Mutations in a minibinder against a Sphingobacterium DUF3823 domain-containing protein

The target is a DUF3823 domain-containing protein from Sphingobacterium, or possibly one domain of it.

Target sequence: MKFQVANNQIAATFTVKKTTESAKLDQVKLFLSKSILTDHVLSDQDINVDLPQVLFGTETRITRQLSDKFKGQAYIFVRIGVKSSSAGEYIYTPVQKIMLN

Starting minibinder sequence: MSPAMQELYDDVVDAARPIRAANKGKSDSYIVDFFAPHVKRDFRANFSTYQDLDDFIQMVIDKVFN

Here is the predicted structure of the unmutated complex.
Amino acid sequence: MKFQVANNQIAATFTVKKTTESAKLDQVKLFLSKSILTDHVLSDQDINVDLPQVLFGTETRITRQLSDKFKGQAYIFVRIGVKSSSAGEYIYTPVQKIMLN
Amino acid sequence: MSPAMQELYDDVVDAARPIRAANKGKSDSYIVDFFAPHVKRDFRANFSTYQDLDDFIQMVIDKVFN
Repeated sequence: MKFQVANNQIAATFTVKKTTESAKLDQVKLFLSKSILTDHVLSDQDINVDLPQVLFGTETRITRQLSDKFKGQAYIFVRIGVKSSSAGEYIYTPVQKIMLN
Repeated sequence: MSPAMQELYDDVVDAARPIRAANKGKSDSYIVDFFAPHVKRDFRANFSTYQDLDDFIQMVIDKVFN
């Protein structure tokens, strides 16, 4: 999974594997924060990924505007959270530190 | 510590300080009980043992509260 920041935008490239049988994809979100401890509770910006745009088994690429909250930051922390409709919890990618030049 | 571990420590300390500041009316143990599970969930794989992870969390606590 990869993140790039340029021109006040974040570009994310990631692959979602379809879980087996009864699990249905409910939410895919990017969680952005000034803090390394980011999740669906402790984020500064939540970016929803429209489920029709998610490509299972191949790369999904999205680009979104960064919040004004990140102005002046030397870096941010980013992760992806995925939630199925049958489970109550997000599964998270490892948090990544992204330098803002 | 290794440079990678030092960076993780610094980032976790920096994350914990605003949590403490936002919870001034709460006990130290309340604040620790809030952030420690996030550290364990997110960084367990960065450590060979649970003891190394617990030692790391204790170092963060010591830095933030002392």

All structures and effects on binding described here are computed predictions, not measurements.

The first variant is D42→E, in binder helix 2, where D42 forms a salt bridge with R79 on a target strand. It is predicted to bind much more weakly than the starting design. E42 keeps the bridge, but binder H38 loses its contacts with target D39 and L42, and binder R41 loses its salt bridge to D39. Accommodating the longer acid probably shifts the helix away from these partners.

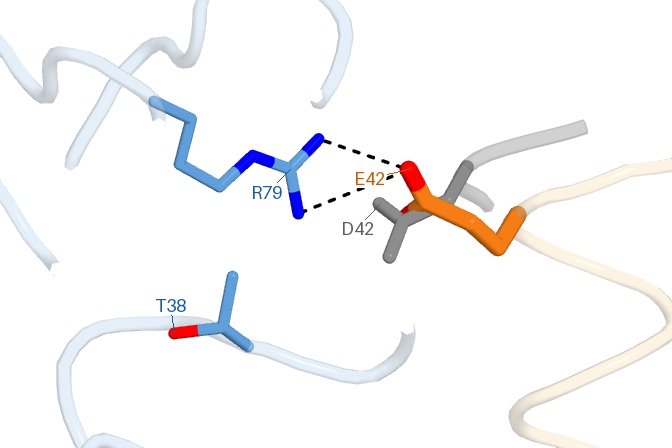
Binder D42→E near target T38 and R79, with the old side chain in gray, the new one in orange and target residues in blue. Dashes in these pictures mark polar contacts in a single prediction; the text follows the consensus of the predictions, so the two can differ.

R41→W replaces a helix 2 arginine that lies against target D39 and pairs with its charge, while also sitting near the positive target R79. Predicted binding is greatly reduced. W41 finds no stable partner, and binder F34 and H38 both lose contact with target L42. Any relief from repulsion by R79 seems to be outweighed by the lost salt bridge and the bulk of the ring.

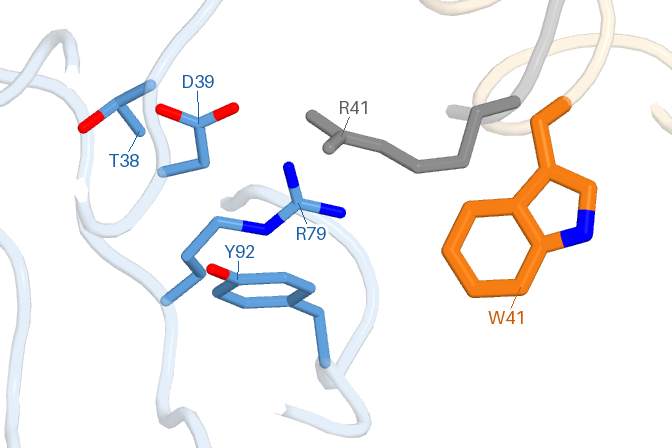
Binder R41→W with target T38, D39, R79 and Y92.

In helix 1, E7→V alters a residue that forms a salt bridge with K97 on a target strand. The variant ranks worse. V7 only grazes K97, and the loss of the charge pair is the likely cost.

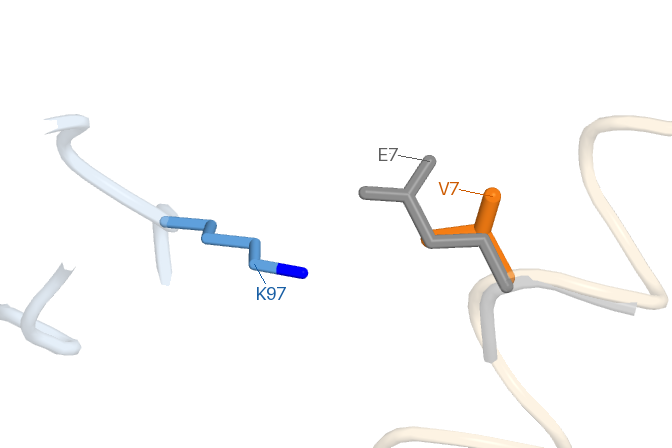
Binder E7→V beside target K97.

E7→M puts a longer, flexible side chain in place of the same partner of target K97. This variant is predicted to bind far more weakly, and M7 makes no lasting contact with the target. Methionine has roughly the reach of glutamate, so the two mutations together suggest that the negative charge is what matters.

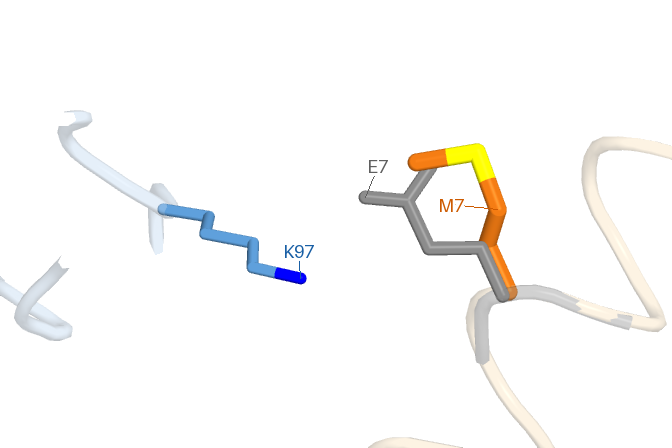
Binder E7→M beside target K97.

D42→Y exchanges the acid facing target R79 for an aromatic ring. It ranks far worse, and the complex can no longer be modelled with confidence. Tyrosine cannot form the salt bridge and is probably too large for a site where even glutamate disturbs the neighboring contacts.

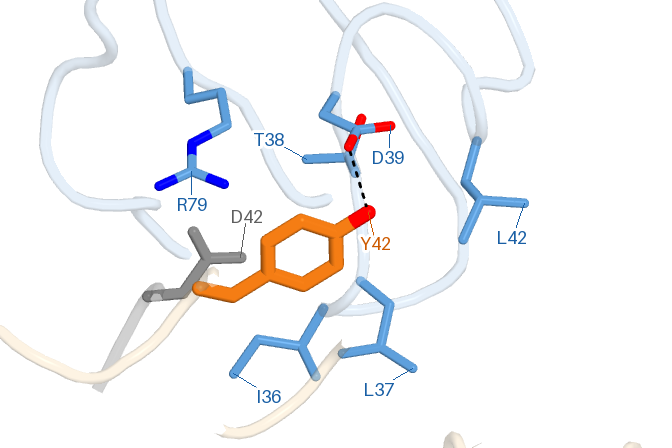
Binder D42→Y with target I36, L37, T38, D39, L42 and R79.

I19→L changes a helix 1 residue that makes only marginal contact with L37 in a target loop. Predicted binding is reduced. L19 has no persistent target contact, and target L37 now rests against binder F35 instead of V39. The change in branching may rearrange the hydrophobic side chains that receive L37.

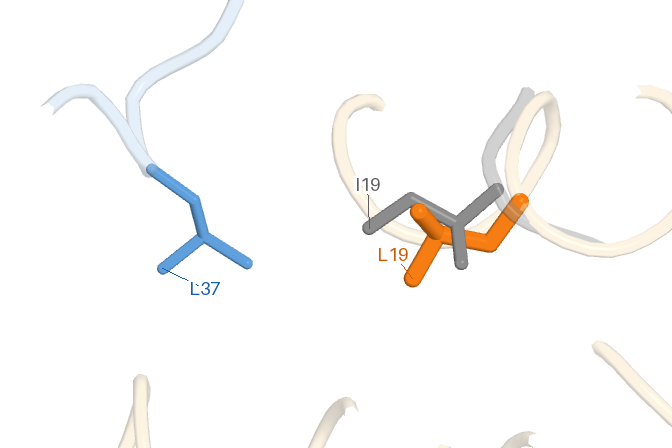
Binder I19→L near target L37.

A15→L enlarges a helix 1 residue that sits directly against target L37. The variant is predicted to bind much more weakly, and its placement on the target is uncertain. A plausible reason is that alanine leaves room for L37, which a leucine would crowd.

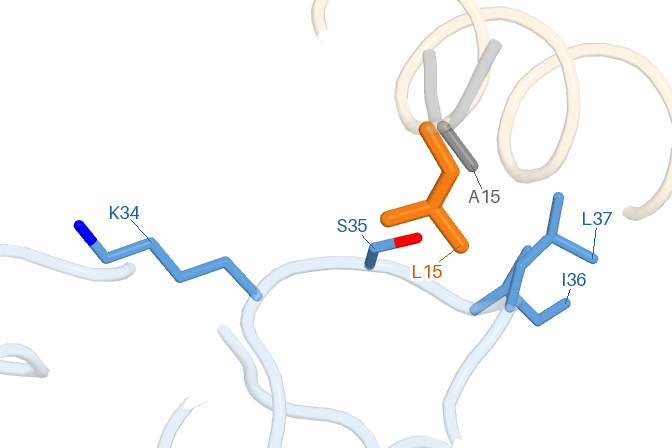
Binder A15→L overlaid on the pose of the running best, with target K34, S35, I36 and L37.

Y50→K lies in helix 3, where the tyrosine has no regular contact with the target. Predicted binding is essentially unchanged. K50 also stays clear of the target, which probably explains why so different a side chain is tolerated. The mutation is not kept, and the starting design remains the running best.

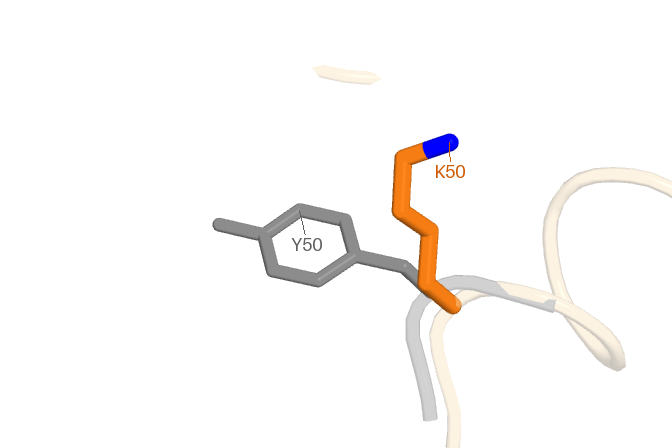
Binder Y50→K, with no target residue close enough to be drawn.

F43→R replaces a helix 2 ring that rests on target loop residues I36 and V95. This variant ranks far worse and yields no reliable binding arrangement. Arginine would bring a charge against two nonpolar side chains, which likely suit the phenyl ring much better.

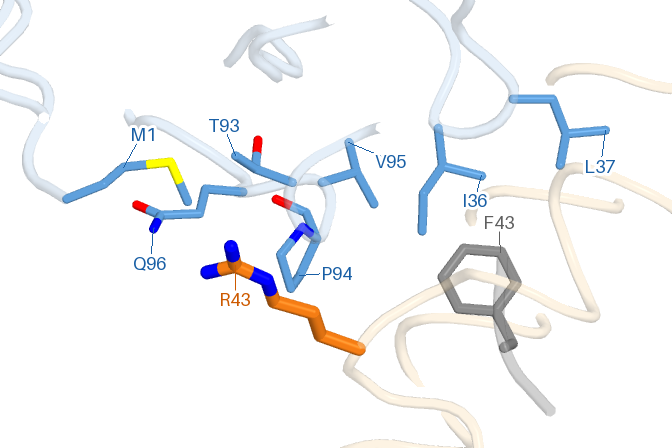
Binder F43→R overlaid on the pose of the running best, with target residues including I36, L37, P94 and V95.

A15→E introduces an acid where the binder's alanine meets target L37. Predicted binding is sharply reduced, and the way the two proteins meet is again uncertain. Leucine and glutamate differ in polarity but are both larger than alanine, so limited space is the simplest explanation for the pair. Placing a charge against L37 may add to the cost.

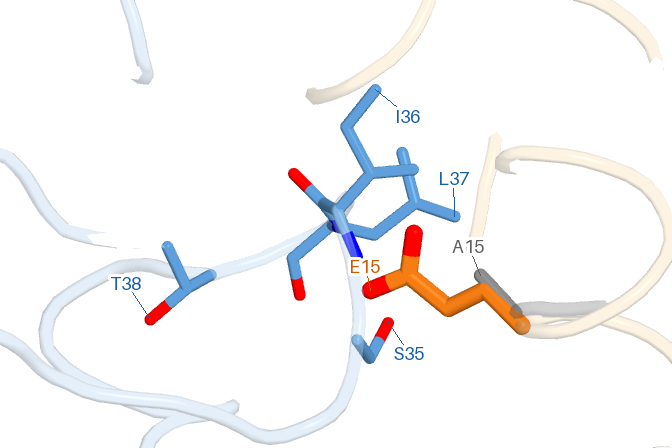
Binder A15→E overlaid on the pose of the running best, with target S35, I36, L37 and T38.

D42→A trims the binder's salt-bridge partner for target R79 to a methyl group. The variant is predicted to bind far more weakly. A42 just brushes target L37 and R79, while binder F35 gains a contact with L37. Binder R41 moves away from R79 but also loses its bridge to target D39. Small size is apparently not enough at position 42, which seems to need both the charge and the short reach of aspartate.

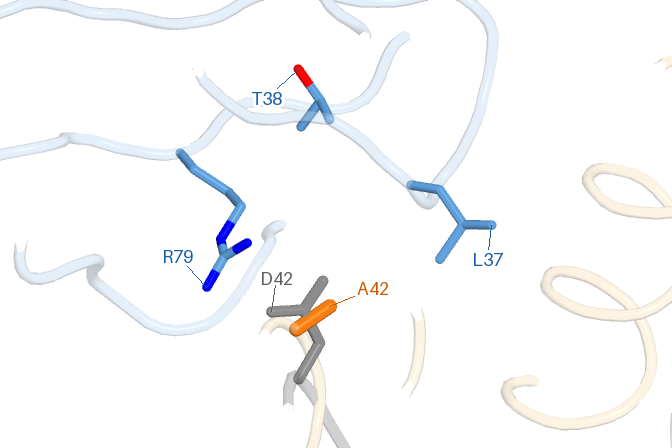
Binder D42→A with target L37, T38 and R79.

F34→Y adds a hydroxyl to a helix 2 ring that lies against L42 in the target loop. It ranks worse. Y34 keeps only a faint contact with L42, perhaps because the polar group favors a ring position that covers the leucine less well.

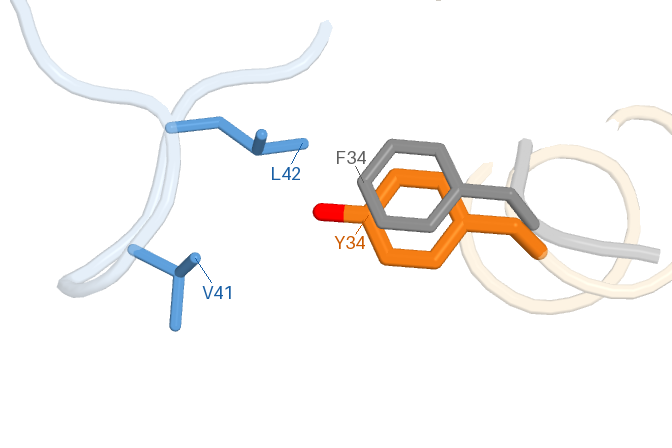
Binder F34→Y near target V41 and L42.

R20→K swaps one basic residue for another in helix 1, at a position with no consistent target contact. This variant is predicted to bind more tightly and becomes the running best. K20 does not engage the target either, so the contacts do not explain the gain. The mutation is carried forward.

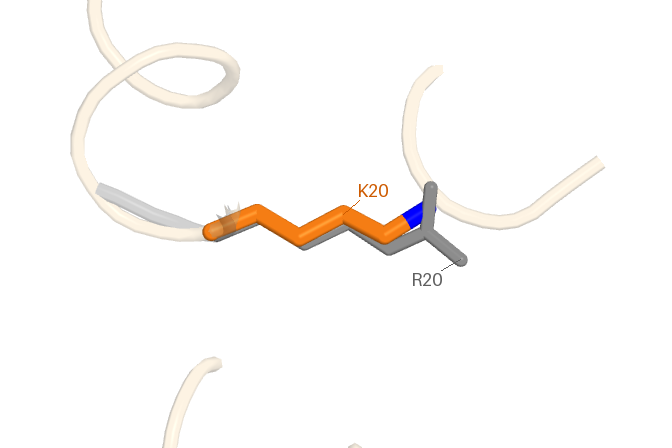
Binder R20→K, with no target residue near enough to be shown.

On this background, D11→Y replaces a helix 1 residue that lies against target I36 and F77 and forms a salt bridge with target K97. Predicted binding is greatly reduced relative to the running best, and no dependable model of the complex emerges. Tyrosine removes the charge pair and probably overfills the space beside I36 and F77, although this variant cannot separate the two effects.

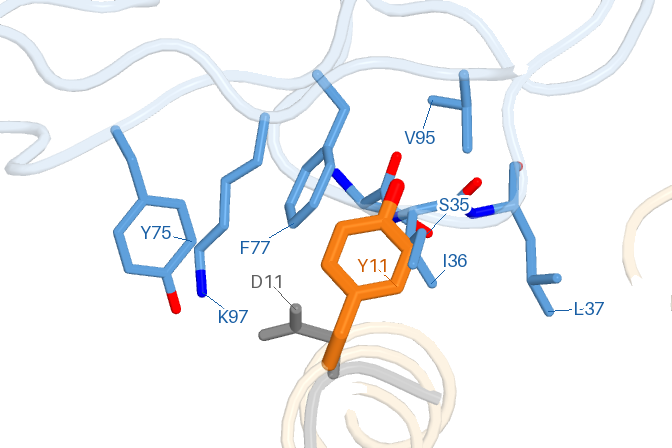
Binder D11→Y overlaid on the pose of the running best, with target residues including I36, F77, V95 and K97.

V39→A shortens a helix 2 side chain in contact with target L37. The variant ranks far worse. A39 no longer holds a target contact, binder F35 and F43 now meet L37, and F43 loses its contact with target V95. The rings appear to take over the packing around L37 without making up for the missing valine.

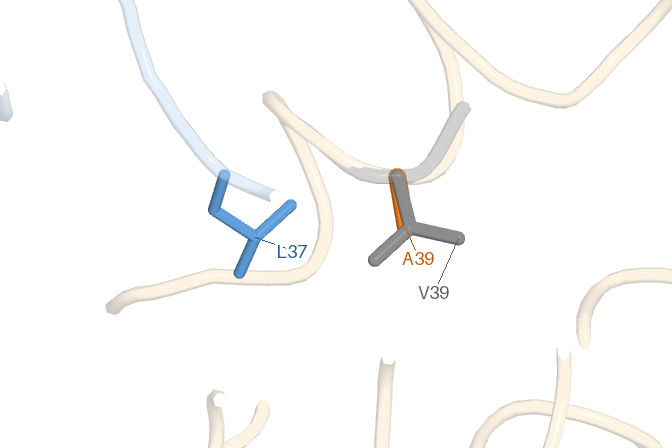
Binder V39→A beside target L37.

D42→E, now in the presence of K20, again lengthens the acid that pairs with target R79. It is predicted to bind much more weakly than the running best. The bridge survives as before, but this time binder F34 loses contact with target L42, and binder R41 no longer lies against target D39 or near R79. In both backgrounds, the extra methylene seems to unsettle the contacts between helix 2 and the target loop.

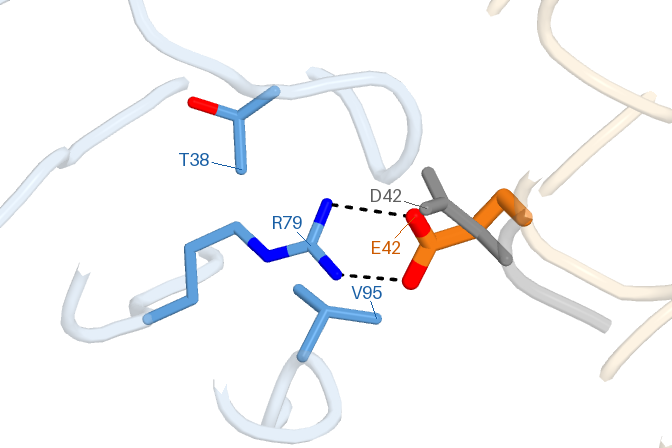
Binder D42→E in the K20 background, with target T38, R79 and V95.

H38→R changes a helix 2 residue that hydrogen-bonds to target D39 and lies against target L42. Predicted binding is improved, and the variant becomes the running best. R38 keeps the contact with L42 and forms a salt bridge with D39, which now pairs with both binder R38 and R41. Arginine likely suits the site because it offers a full positive charge to the aspartate while its long side chain still covers the leucine.

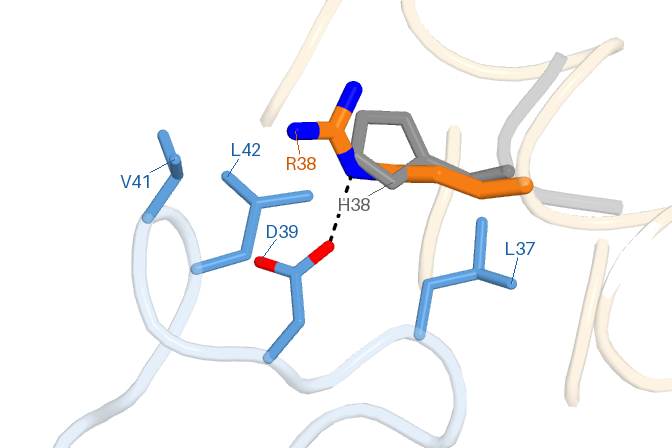
Binder H38→R with target L37, D39, V41 and L42.

The best design overall carries R20→K + H38→R. It ranks far better than the starting design, and its interface is predicted with confidence.

Final minibinder sequence: MSPAMQELYDDVVDAARPIKAANKGKSDSYIVDFFAPRVKRDFRANFSTYQDLDDFIQMVIDKVFN

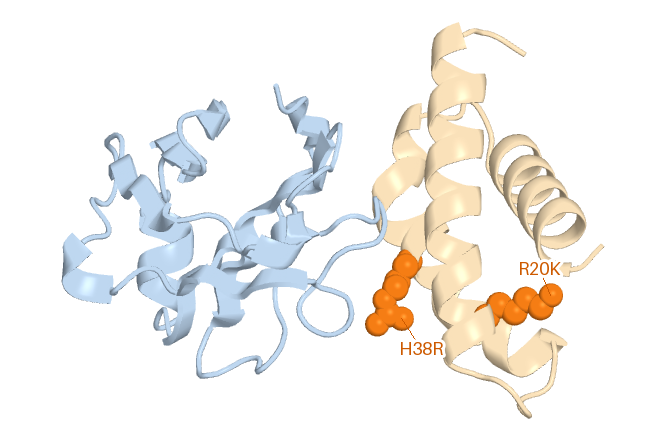
The whole final complex, with the target in pale blue, the binder in pale orange and the side chains that differ from the start as orange spheres.

For this target, the predictions favor a binder whose first two helices combine matched charges with closely fitted nonpolar contacts. The acids E7 and D11 pair with target K97, with D11 also lying against target I36 and F77. Position 42 favors aspartate over glutamate as the partner of target R79, and arginines at 38 and 41 complement target D39. Among the nonpolar contacts, a small A15 and a branched V39 receive target L37, with isoleucine preferred to leucine nearby at 19. Binder F43 covers target I36 and V95, and binder F34 and R38 cover target L42. Away from the interface, lysine is favored over arginine at 20 for reasons that remain unclear, and position 50 accepts tyrosine or lysine. The predictions argue against removing any of the charge pairs, enlarging positions 11, 15 or 42, shrinking V39, or making the side chains at 34 and 43 more polar.